# Designing a nanobody against a Bacillus PemK/MazF toxin

The target was a PemK/MazF family toxin from a Bacillus type II toxin-antitoxin system. The binder was a nanobody, a single antibody domain with three variable loops, CDR1 to CDR3.

Target sequence: MAKFNQNRSFFRGEVYFVNFPREPKLGKESSRIMEGPHRAVVLFDSTFPRKTVVVLPITSLYSDKNTTKDTISSDVILKRLEYTNLNGNDAIYNNTITRDSFIKVDQIRSVSRNYLERHVGKILEKDMVKVDLQLINVLSLQETIEEIIEQRVEERLLEIVEQQEIENNQD

Starting nanobody: QVQLAESGGGLVQPGGSLRLSCSASGGTSGIGIMGWYRQAPGKQRELVASINLFDDGSTNYADSVKGRFTISRDNVEKRVYLEMNNLKPEDTAVYYCNALSDSGDYWGQGTQVTVSS

Here is the predicted structure of the unmutated complex.
């Protein structure tokens, strides 16, 4: 398998094949960690100053026996029909997935950039918004975001009052 | 292990036609896209045509081959065909069958197509 140059250009939302390392088994239970070759979406641009990349794995909705896999609420469903027959600048999304699939947002991984194999396509912006919302959920960021929003609103209100006072004093 | 068998290459005069065939065997149930790439000496491998095997047969073609090449499929046997018409010297290359599955990217050994008078 040819390795790709770690200096390649890539952008958030692009999809590559990644061959995830096999995890050691502990006891009789499966770890349920995605192993082996899978599509994965990258979460930051190649300009980010690291030799690694953070990715989310993608898997089809169907097993090898064509039965539907179980999903959880943090999974982001990708519909095949939205990823085909697009024209012009949107052709980059075509064939990102070959059938209905989902992004496993809970299995966020950091890998070497050398693990990015073939570029496959790109995730639609509307689906990346769903990914962002599920990252907030999976990482338990809701309270922190609420606090930041409350602080920013308070700061903005003070700015408005100060600007009004400046205008009133400029006779 | 997925294996790809290609056939149909050869030498043809400009304006002529060829038909390439590629079949997949082994664990083929997850193969969703098949198609053809080509590589001329000193150039990078480029997409020629591809077709989706899980839906209504949606296709992609390189601009340089639109209207001249047609990709088609046989859903039962995971087999694709490339009909190449009005061939030009610029089409001379090694043509590689490609199969893209949920878990992997598979390539044939390539077949030479030469367009020369």
């Amino acid at each position: 398998m040819a390795k790709f140059n770690q200096n390649r250009s890539f952008f958030r939302g692009e999809v590559y094949f990644v061959n995830f390392p096999r995890e050691p088994k502990l006891g009789k239970e499966s770890s349920r960690i995605m192993e082996g070759p899978h599509r994965a979406v990258v979460l930051f641009d190649s300009t980010f100053p690291r030799k690694t990349v953070v990715v989310l794995p993608i898997t089809s909705l169907y097993s090898d026996k064509n039965t539907t896999k179980d999903t959880i609420s943090s999974d982001v469903i990708l519909k095949r029909l939205e990823y085909t027959n697009l024209n012009g600048n949107d052709a980059i999304y075509n064939n990102t997935i070959t059938r209905d699939s989902f992004i496993k947002v809970d299995q966020i991984r950091s890998v070497s950039r050398n693990y990015l194999e073939r570029h496959v396509g790109k995730i639609l912006e509307k689906d990346m918004v769903k990914v962002d919302l599920q990252l907030i959920n999976v990482l338990s960021l809701q309270e922190t975001i609420e606090e930041i929003i409350e602080q920013r609103v308070e700061e903005r209100l003070l700015e408005i009052v100060e600007q009004q006072e400046i205008e009133n004093n400029q006779d | 292990q997925v294996q790809l068998a290609e056939s149909g290459g050869g030498l043809v005069q400009p304006g002529g036609s060829l038909r390439l065939s590629c079949s997949a065997s082994g664990g083929t149930s997850g193969i969703g896209i098949m198609g053809w790439y080509r590589q001329a000496p000193g150039k990078q491998r480029e997409l020629v045509a591809s077709i989706n095997l899980f839906d209504d047969g949606s296709t992609n073609y390189a601009d340089s081959v639109k209207g001249r090449f047609t990709i088609s499929r046989d859903n039962v046997e995971k087999r694709v065909y490339l009909e190449m018409n009005n061939l030009k010297p610029e089409d001379t290359a090694v043509y590689y069958c490609n199969a893209l599955s949920d878990s992997g990217d598979y390539w044939g050994q390539g077949t030479q197509v030469t367009v020369s008078s």

The site spanned the target's strand residues F17, P37, H38, R39 and S60, helix residue R80, and loop residues including N95, T98, R99 and R118. Both chains are numbered sequentially, without an antibody numbering scheme.

Every structure and change in binding described here is a computational prediction, not an experimental observation. Each round applied swaps to the incumbent, the best nanobody so far, and these were carried forward only if the variant scored above it.

## Round 1: G32->P, D55->E, D102->N

With G32->P, D55->E and D102->N, predicted affinity decreased sharply, and the variant could not be placed reliably on the toxin. In the starting nanobody, G32 of CDR1 grazed target T98, and D55 of CDR2 formed a salt bridge with target R80. D102 of CDR3 hydrogen-bonded to target S60 and T98 and paired with R99. Asparagine lacks the charge for that pairing, but the stiff proline or longer glutamate could also have contributed.

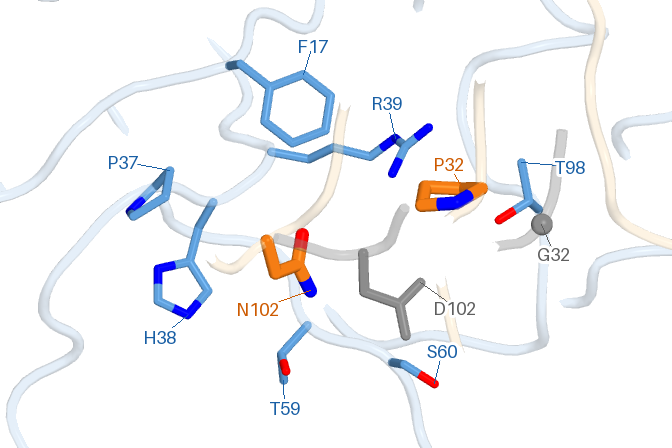
D102->N and G32->P near target R39, S60 and T98, with old side chains in gray, new ones in orange and target residues in blue. Here and below, any dashes link polar atoms that lie close in one sampled model; the discussion ignores those that don't recur across predictions.

## Round 2: F54->W, G104->R, D105->E

F54->W, G104->R and D105->E were predicted to improve binding, and all were kept. In CDR2, W54 lay against target T98 and R99 as phenylalanine had, offering a broader ring. In CDR3, G104 had only brushed target F17, whereas R104 rested on P37. E105 preserved the aspartate's packing against target F17 and R118 and its salt bridge to R118.

Elsewhere, nanobody S50 gained a hydrogen bond to target N95, and nanobody N60 bonded to N94 and N95. Fuller surface coverage may explain the gain, though no swap was tested alone.

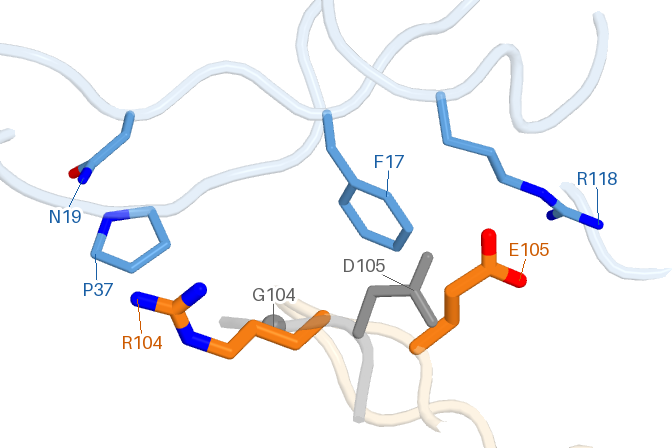
D105->E and G104->R beside target F17, P37 and R118.

## Round 3: L100->I, D102->E

The CDR3 pair L100->I and D102->E scored far below the incumbent and left the binding geometry uncertain. L100 had made only glancing contact with target R39, T98 and R118, while D102 engaged R39 through the backbone as well as S60, T98 and R99. Glutamate retains the charge, but its extra carbon may have pushed the carboxylate out of this network. Isoleucine's branching near the backbone was another possible cause.

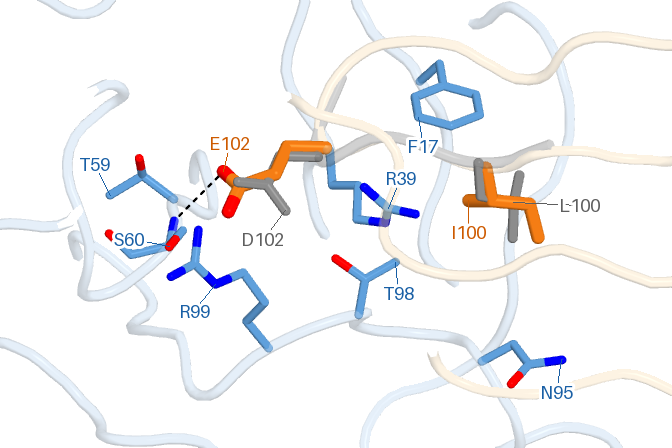
D102->E and L100->I among target F17, R39, S60, T98 and R99.

## Round 4: S101->D, S103->D

Predicted affinity increased with S101->D and S103->D, and this CDR3 variant became the incumbent. D101 kept the serine's backbone hydrogen bond to target R39. S103 had packed against target P37, whereas D103 only skimmed F17, P37, H38 and R39. These contacts did not explain the gain, although added negative charge may have suited an arginine-rich site.

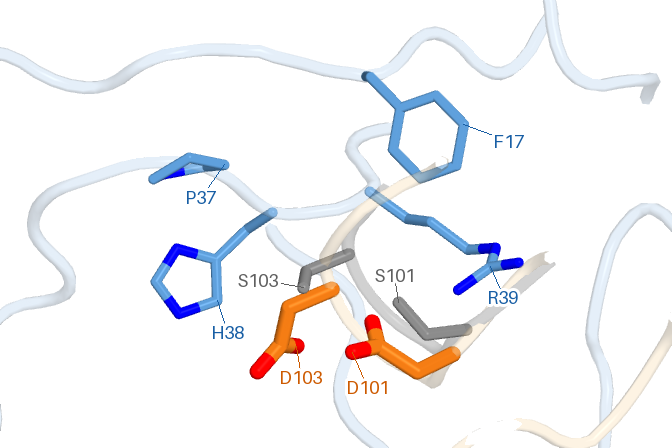
S103->D and S101->D alongside target P37, H38 and R39.

## Round 5: D103->Y, R104->Y

D103->Y and R104->Y were predicted to impair binding severely, and no dependable complex emerged. D103 had sat loosely by target P37 and its neighbours, with R104 lying against that proline. Tyrosine can pack well on proline, but adjacent rings may have crowded CDR3, and both charges were lost as well.

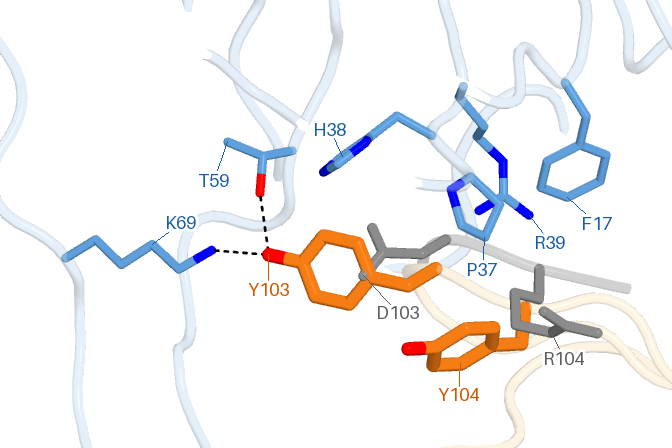
D103->Y and R104->Y near target F17, P37, H38 and R39.

## Round 6: I33->S

On its own, I33->S in CDR1 decreased predicted affinity. Isoleucine had packed against target N95 and T98, while the smaller serine scarcely reached T98. Nanobody S58 also lost its hydrogen bond to target R80, and N60 lost contact with N94. Even polar residues offer carbon surfaces for packing, and the hydrophobic bulk of I33 probably helped seat this side of the nanobody.

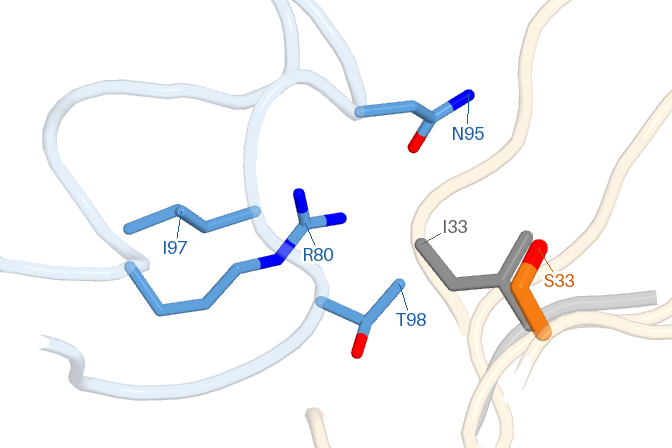
I33->S facing target N95, I97 and T98.

## Round 7: G32->F, S58->L, R104->Q

Combining G32->F, S58->L and R104->Q put the score far below the incumbent's, with no trustworthy placement. In CDR2, S58 had hydrogen-bonded to target R80 and packed against T84, and leucine has no hydroxyl to offer. Phenylalanine added bulk where glycine had just met target T98, and glutamine shortened the side chain resting on P37. Their separate effects remained unknown.

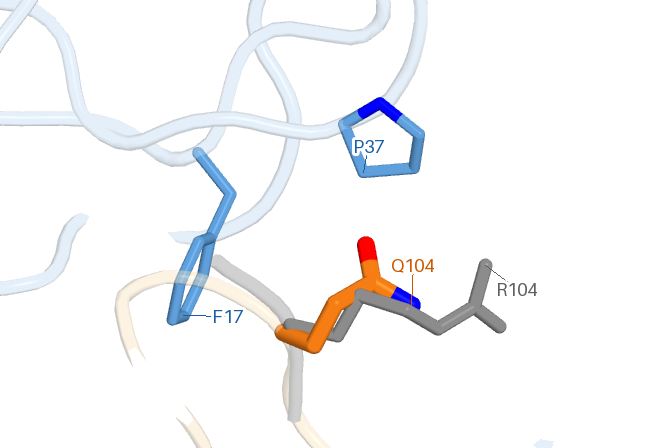
R104->Q beside target F17 and P37, with the variant overlaid on the incumbent's pose.

## Round 8: I33->V, L100->F

I33->V and L100->F brought a large decrease in predicted affinity, and the nanobody's position was unresolved. Valine trimmed the side chain lying against target N95 and T98, which may have weakened the packing discussed in round 6. L100 now packed against target F17. Phenylalanine might seem a natural partner for that ring, but it is rigid and may not have fitted.

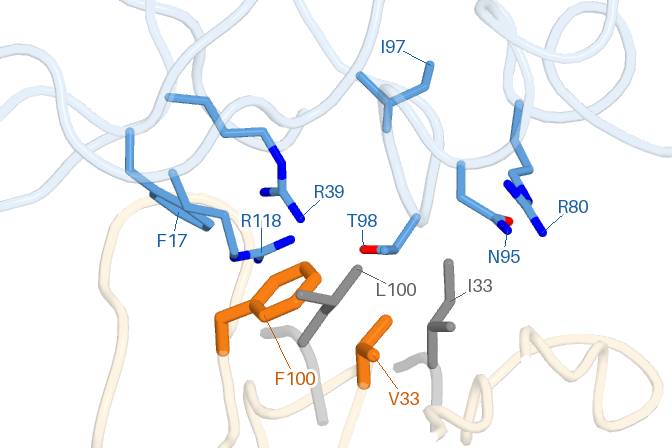
L100->F and I33->V near target F17, R39, N95 and T98.

## Round 9: D55->E, D103->S, E105->R

The set D55->E, D103->S and E105->R was predicted to impair binding greatly and yielded no credible arrangement. E105 had formed a salt bridge with target R118, so arginine there would set like charges together. D55->E also lengthened the partner of target R80, while D103->S restored a starting residue. Charge reversal was a plausible cause, but it was not isolated.

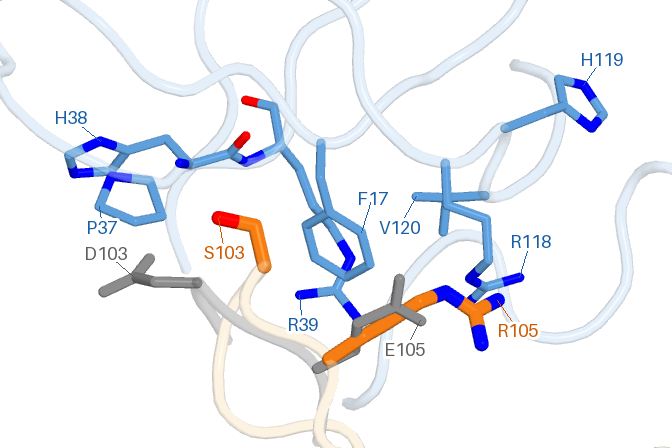
D103->S and E105->R near target F17, P37 and R118, superimposed on the incumbent's pose.

## Round 10: N52->Y, D102->E, D103->L

With N52->Y, D102->E and D103->L, the nanobody scored far below the incumbent, and its docking was uncertain. N52 of CDR2 had packed against target R80 and hydrogen-bonded to the backbone of T98, a spacing that tyrosine would struggle to match. As in round 3, glutamate may have disturbed the network around target S60 and R99. Leucine also removed a negative charge near R39.

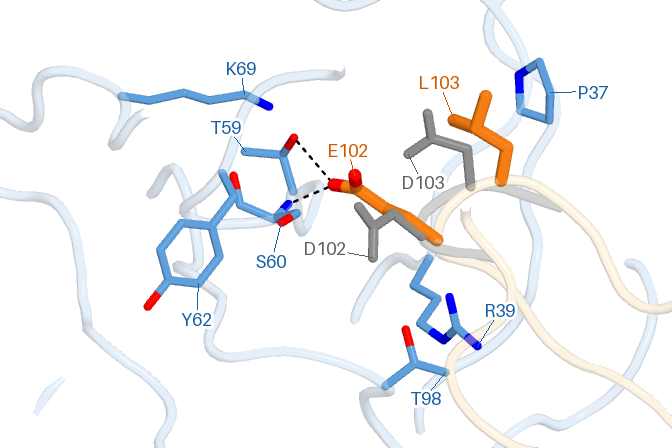
D102->E and D103->L near target P37, R39, S60 and T98.

## Round 11: D55->N

The lone swap D55->N decreased predicted affinity steeply. Aspartate had formed a salt bridge with target R80, while asparagine held no lasting contact with the toxin. Because the two side chains have nearly the same shape, this comparison pointed to charge as the important property. The glutamate variants in rounds 1 and 9 hinted that length mattered too, although both carried other swaps.

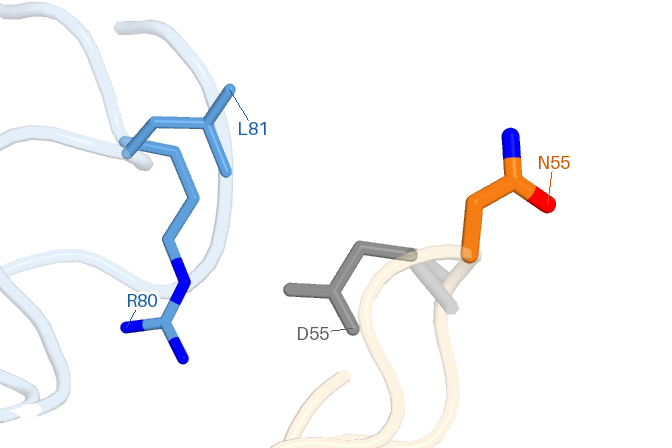
D55->N next to target R80 and L81.

## Round 12: G32->A, N52->E, L100->Y

G32->A, N52->E and L100->Y were together predicted to impair binding heavily, leaving no well-defined complex. Glutamate could in principle pair with target R80, but it lacks the amide hydrogens with which N52 could bond to the T98 backbone. Alanine reduced the flexibility of CDR1, and tyrosine put a large ring where leucine had met target F17. Any of these could have been costly.

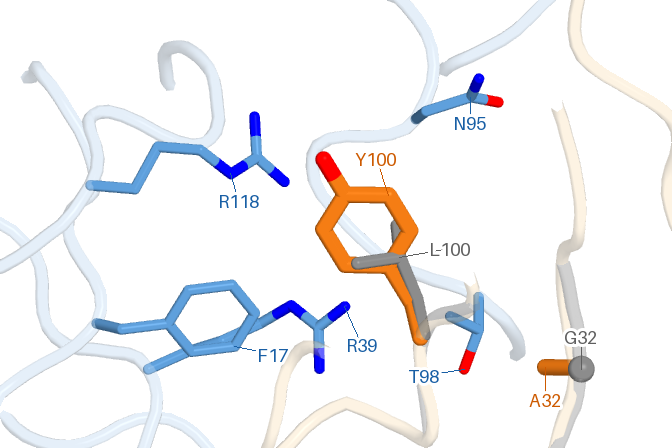
L100->Y and G32->A near target F17, R39 and T98, laid over the incumbent's pose.

## Round 13: W54->F, D101->S, D103->Y

Predicted affinity decreased with W54->F, D101->S and D103->Y. The first two restored starting residues without changing partners: F54 still lay against target T98 and R99, and S101 kept the backbone bond to R39. Y103 packed against target P37, but nanobody R104 lost that contact and D102 lost its hold on S60. The tyrosine may have gained its contact at its neighbours' expense, though the reversions could also have mattered.

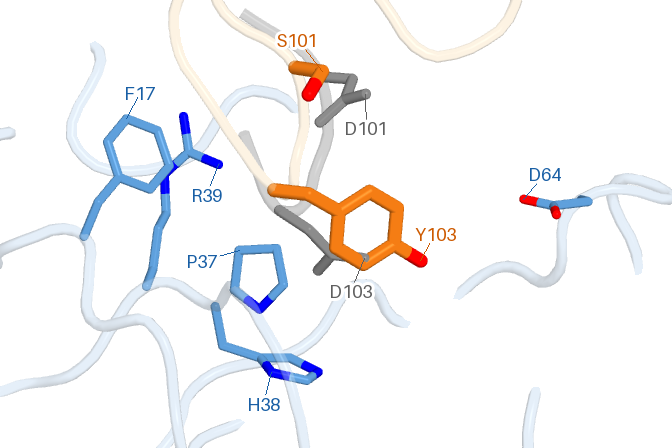
D103->Y and D101->S by target P37, H38 and R39.

## Round 14: N52->T, L100->Y

The variant carrying N52->T and L100->Y scored far below the incumbent and had no convincing orientation on the toxin. Threonine is shorter than asparagine and may not have reached the backbone of target T98. Tyrosine again replaced the leucine beside target F17. Every aromatic at position 100 had now fared poorly, but always alongside another swap.

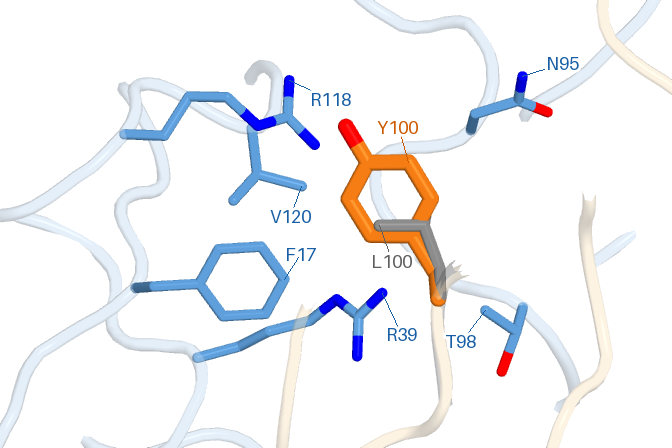
L100->Y near target F17, R39 and R118, shown in the incumbent's pose.

## Round 15: R104->Y

R104->Y alone left predicted affinity essentially unchanged, so arginine stayed. Tyrosine kept the packing against target P37, extended it to F17 and E117, and hydrogen-bonded to E117. Nanobody D103 also gained a hydrogen bond to target H38. More contacts did not produce a better score, perhaps because burying polar groups carries a cost. This swap by itself therefore did not account for round 5.

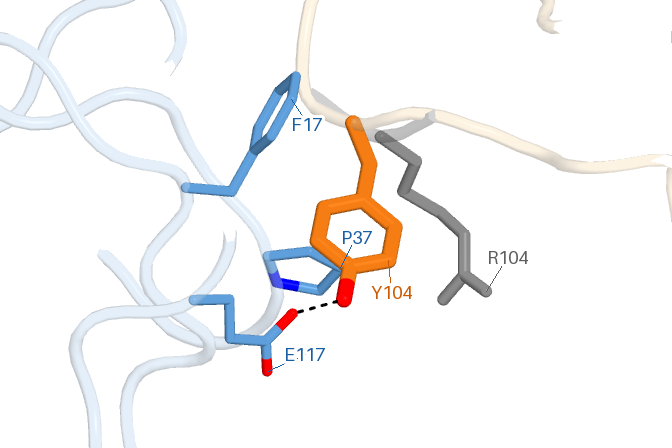
R104->Y with target F17, P37 and E117.

## Round 16: I33->F, D55->I

I33->F and D55->I caused a large decrease in predicted affinity, and the complex could not be modelled with confidence. Isoleucine at 55 could not form the salt bridge to target R80, a loss that round 11 suggested was enough to explain the result. Whether phenylalanine could fit against target N95 and T98 remained open.

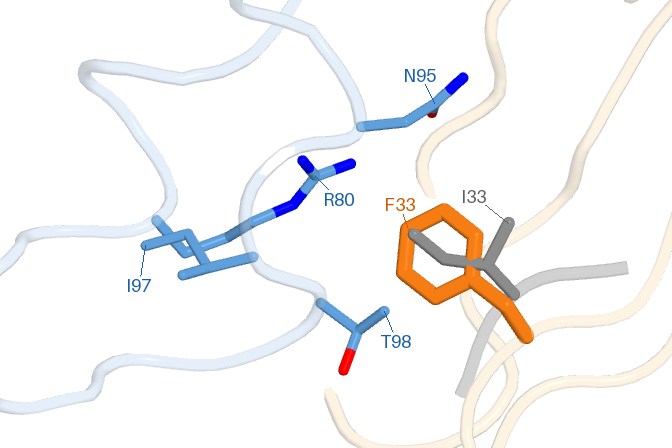
I33->F near target R80, N95 and T98.

## Round 17: L100->Q

L100->Q was predicted to improve binding greatly and was adopted. Glutamine kept leucine's packing against target F17 and added a hydrogen bond to R39. Nanobody D103 gained a hydrogen bond to target H38, while S58 lost its bond to R80 and N60 lost contact with N94.

This CDR3 position lay between an aromatic ring and a charged side chain. Glutamine probably suited both, offering a flexible carbon stem for packing and an amide tip for hydrogen bonding.

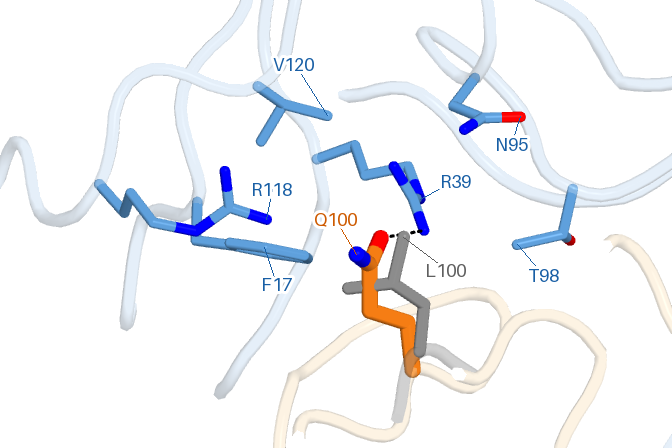
L100->Q among target F17, R39, T98 and R118.

## The resulting nanobody

The best design overall came from round 17 and carried F54->W, L100->Q, S101->D, S103->D, G104->R and D105->E. It scored far above the starting nanobody, and its interface was predicted with confidence.

Final nanobody: QVQLAESGGGLVQPGGSLRLSCSASGGTSGIGIMGWYRQAPGKQRELVASINLWDDGSTNYADSVKGRFTISRDNVEKRVYLEMNNLKPEDTAVYYCNAQDDDREYWGQGTQVTVSS

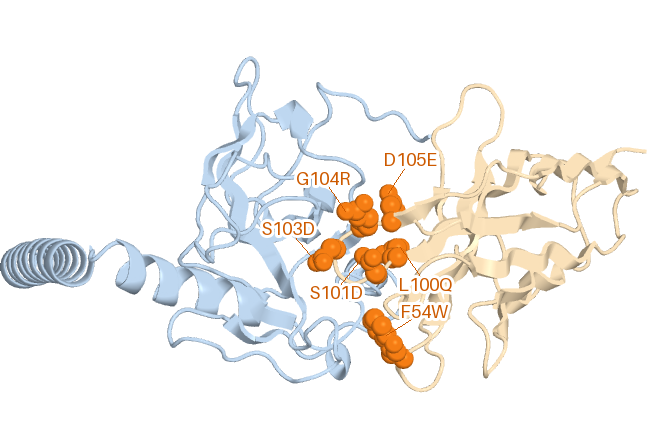
The whole final complex, with the target in pale blue, the nanobody in pale orange and side chains that differ from the start as orange spheres.

## What this target wants from a binder

The predictions favored acidic side chains facing the toxin's arginines: nanobody D55 with target R80, D102 with R99, and E105 with R118. The evidence was clearest for D55, where even asparagine was costly. D102, which also bonded to target S60 and T98, was only ever replaced in combinations, all of which scored far lower.

The favored packing came from hydrophobic I33 against target N95 and T98, aromatic W54 against T98 and R99, and framework Y37 and W107 against R118. Compact, polar N52 reached the target's T98 backbone. In CDR3, the predictions strongly preferred glutamine to leucine at 100, between target F17 and R39. They favored aspartates at 101 and 103 as a pair and accepted either arginine or tyrosine at 104.

The clearest changes to avoid were neutralizing D55 and shrinking I33 to serine. With less certainty, the predictions also argued against lengthening D55 or D102, replacing G32 or N52, placing aromatics at 100 or 103, and reversing the charge at 105.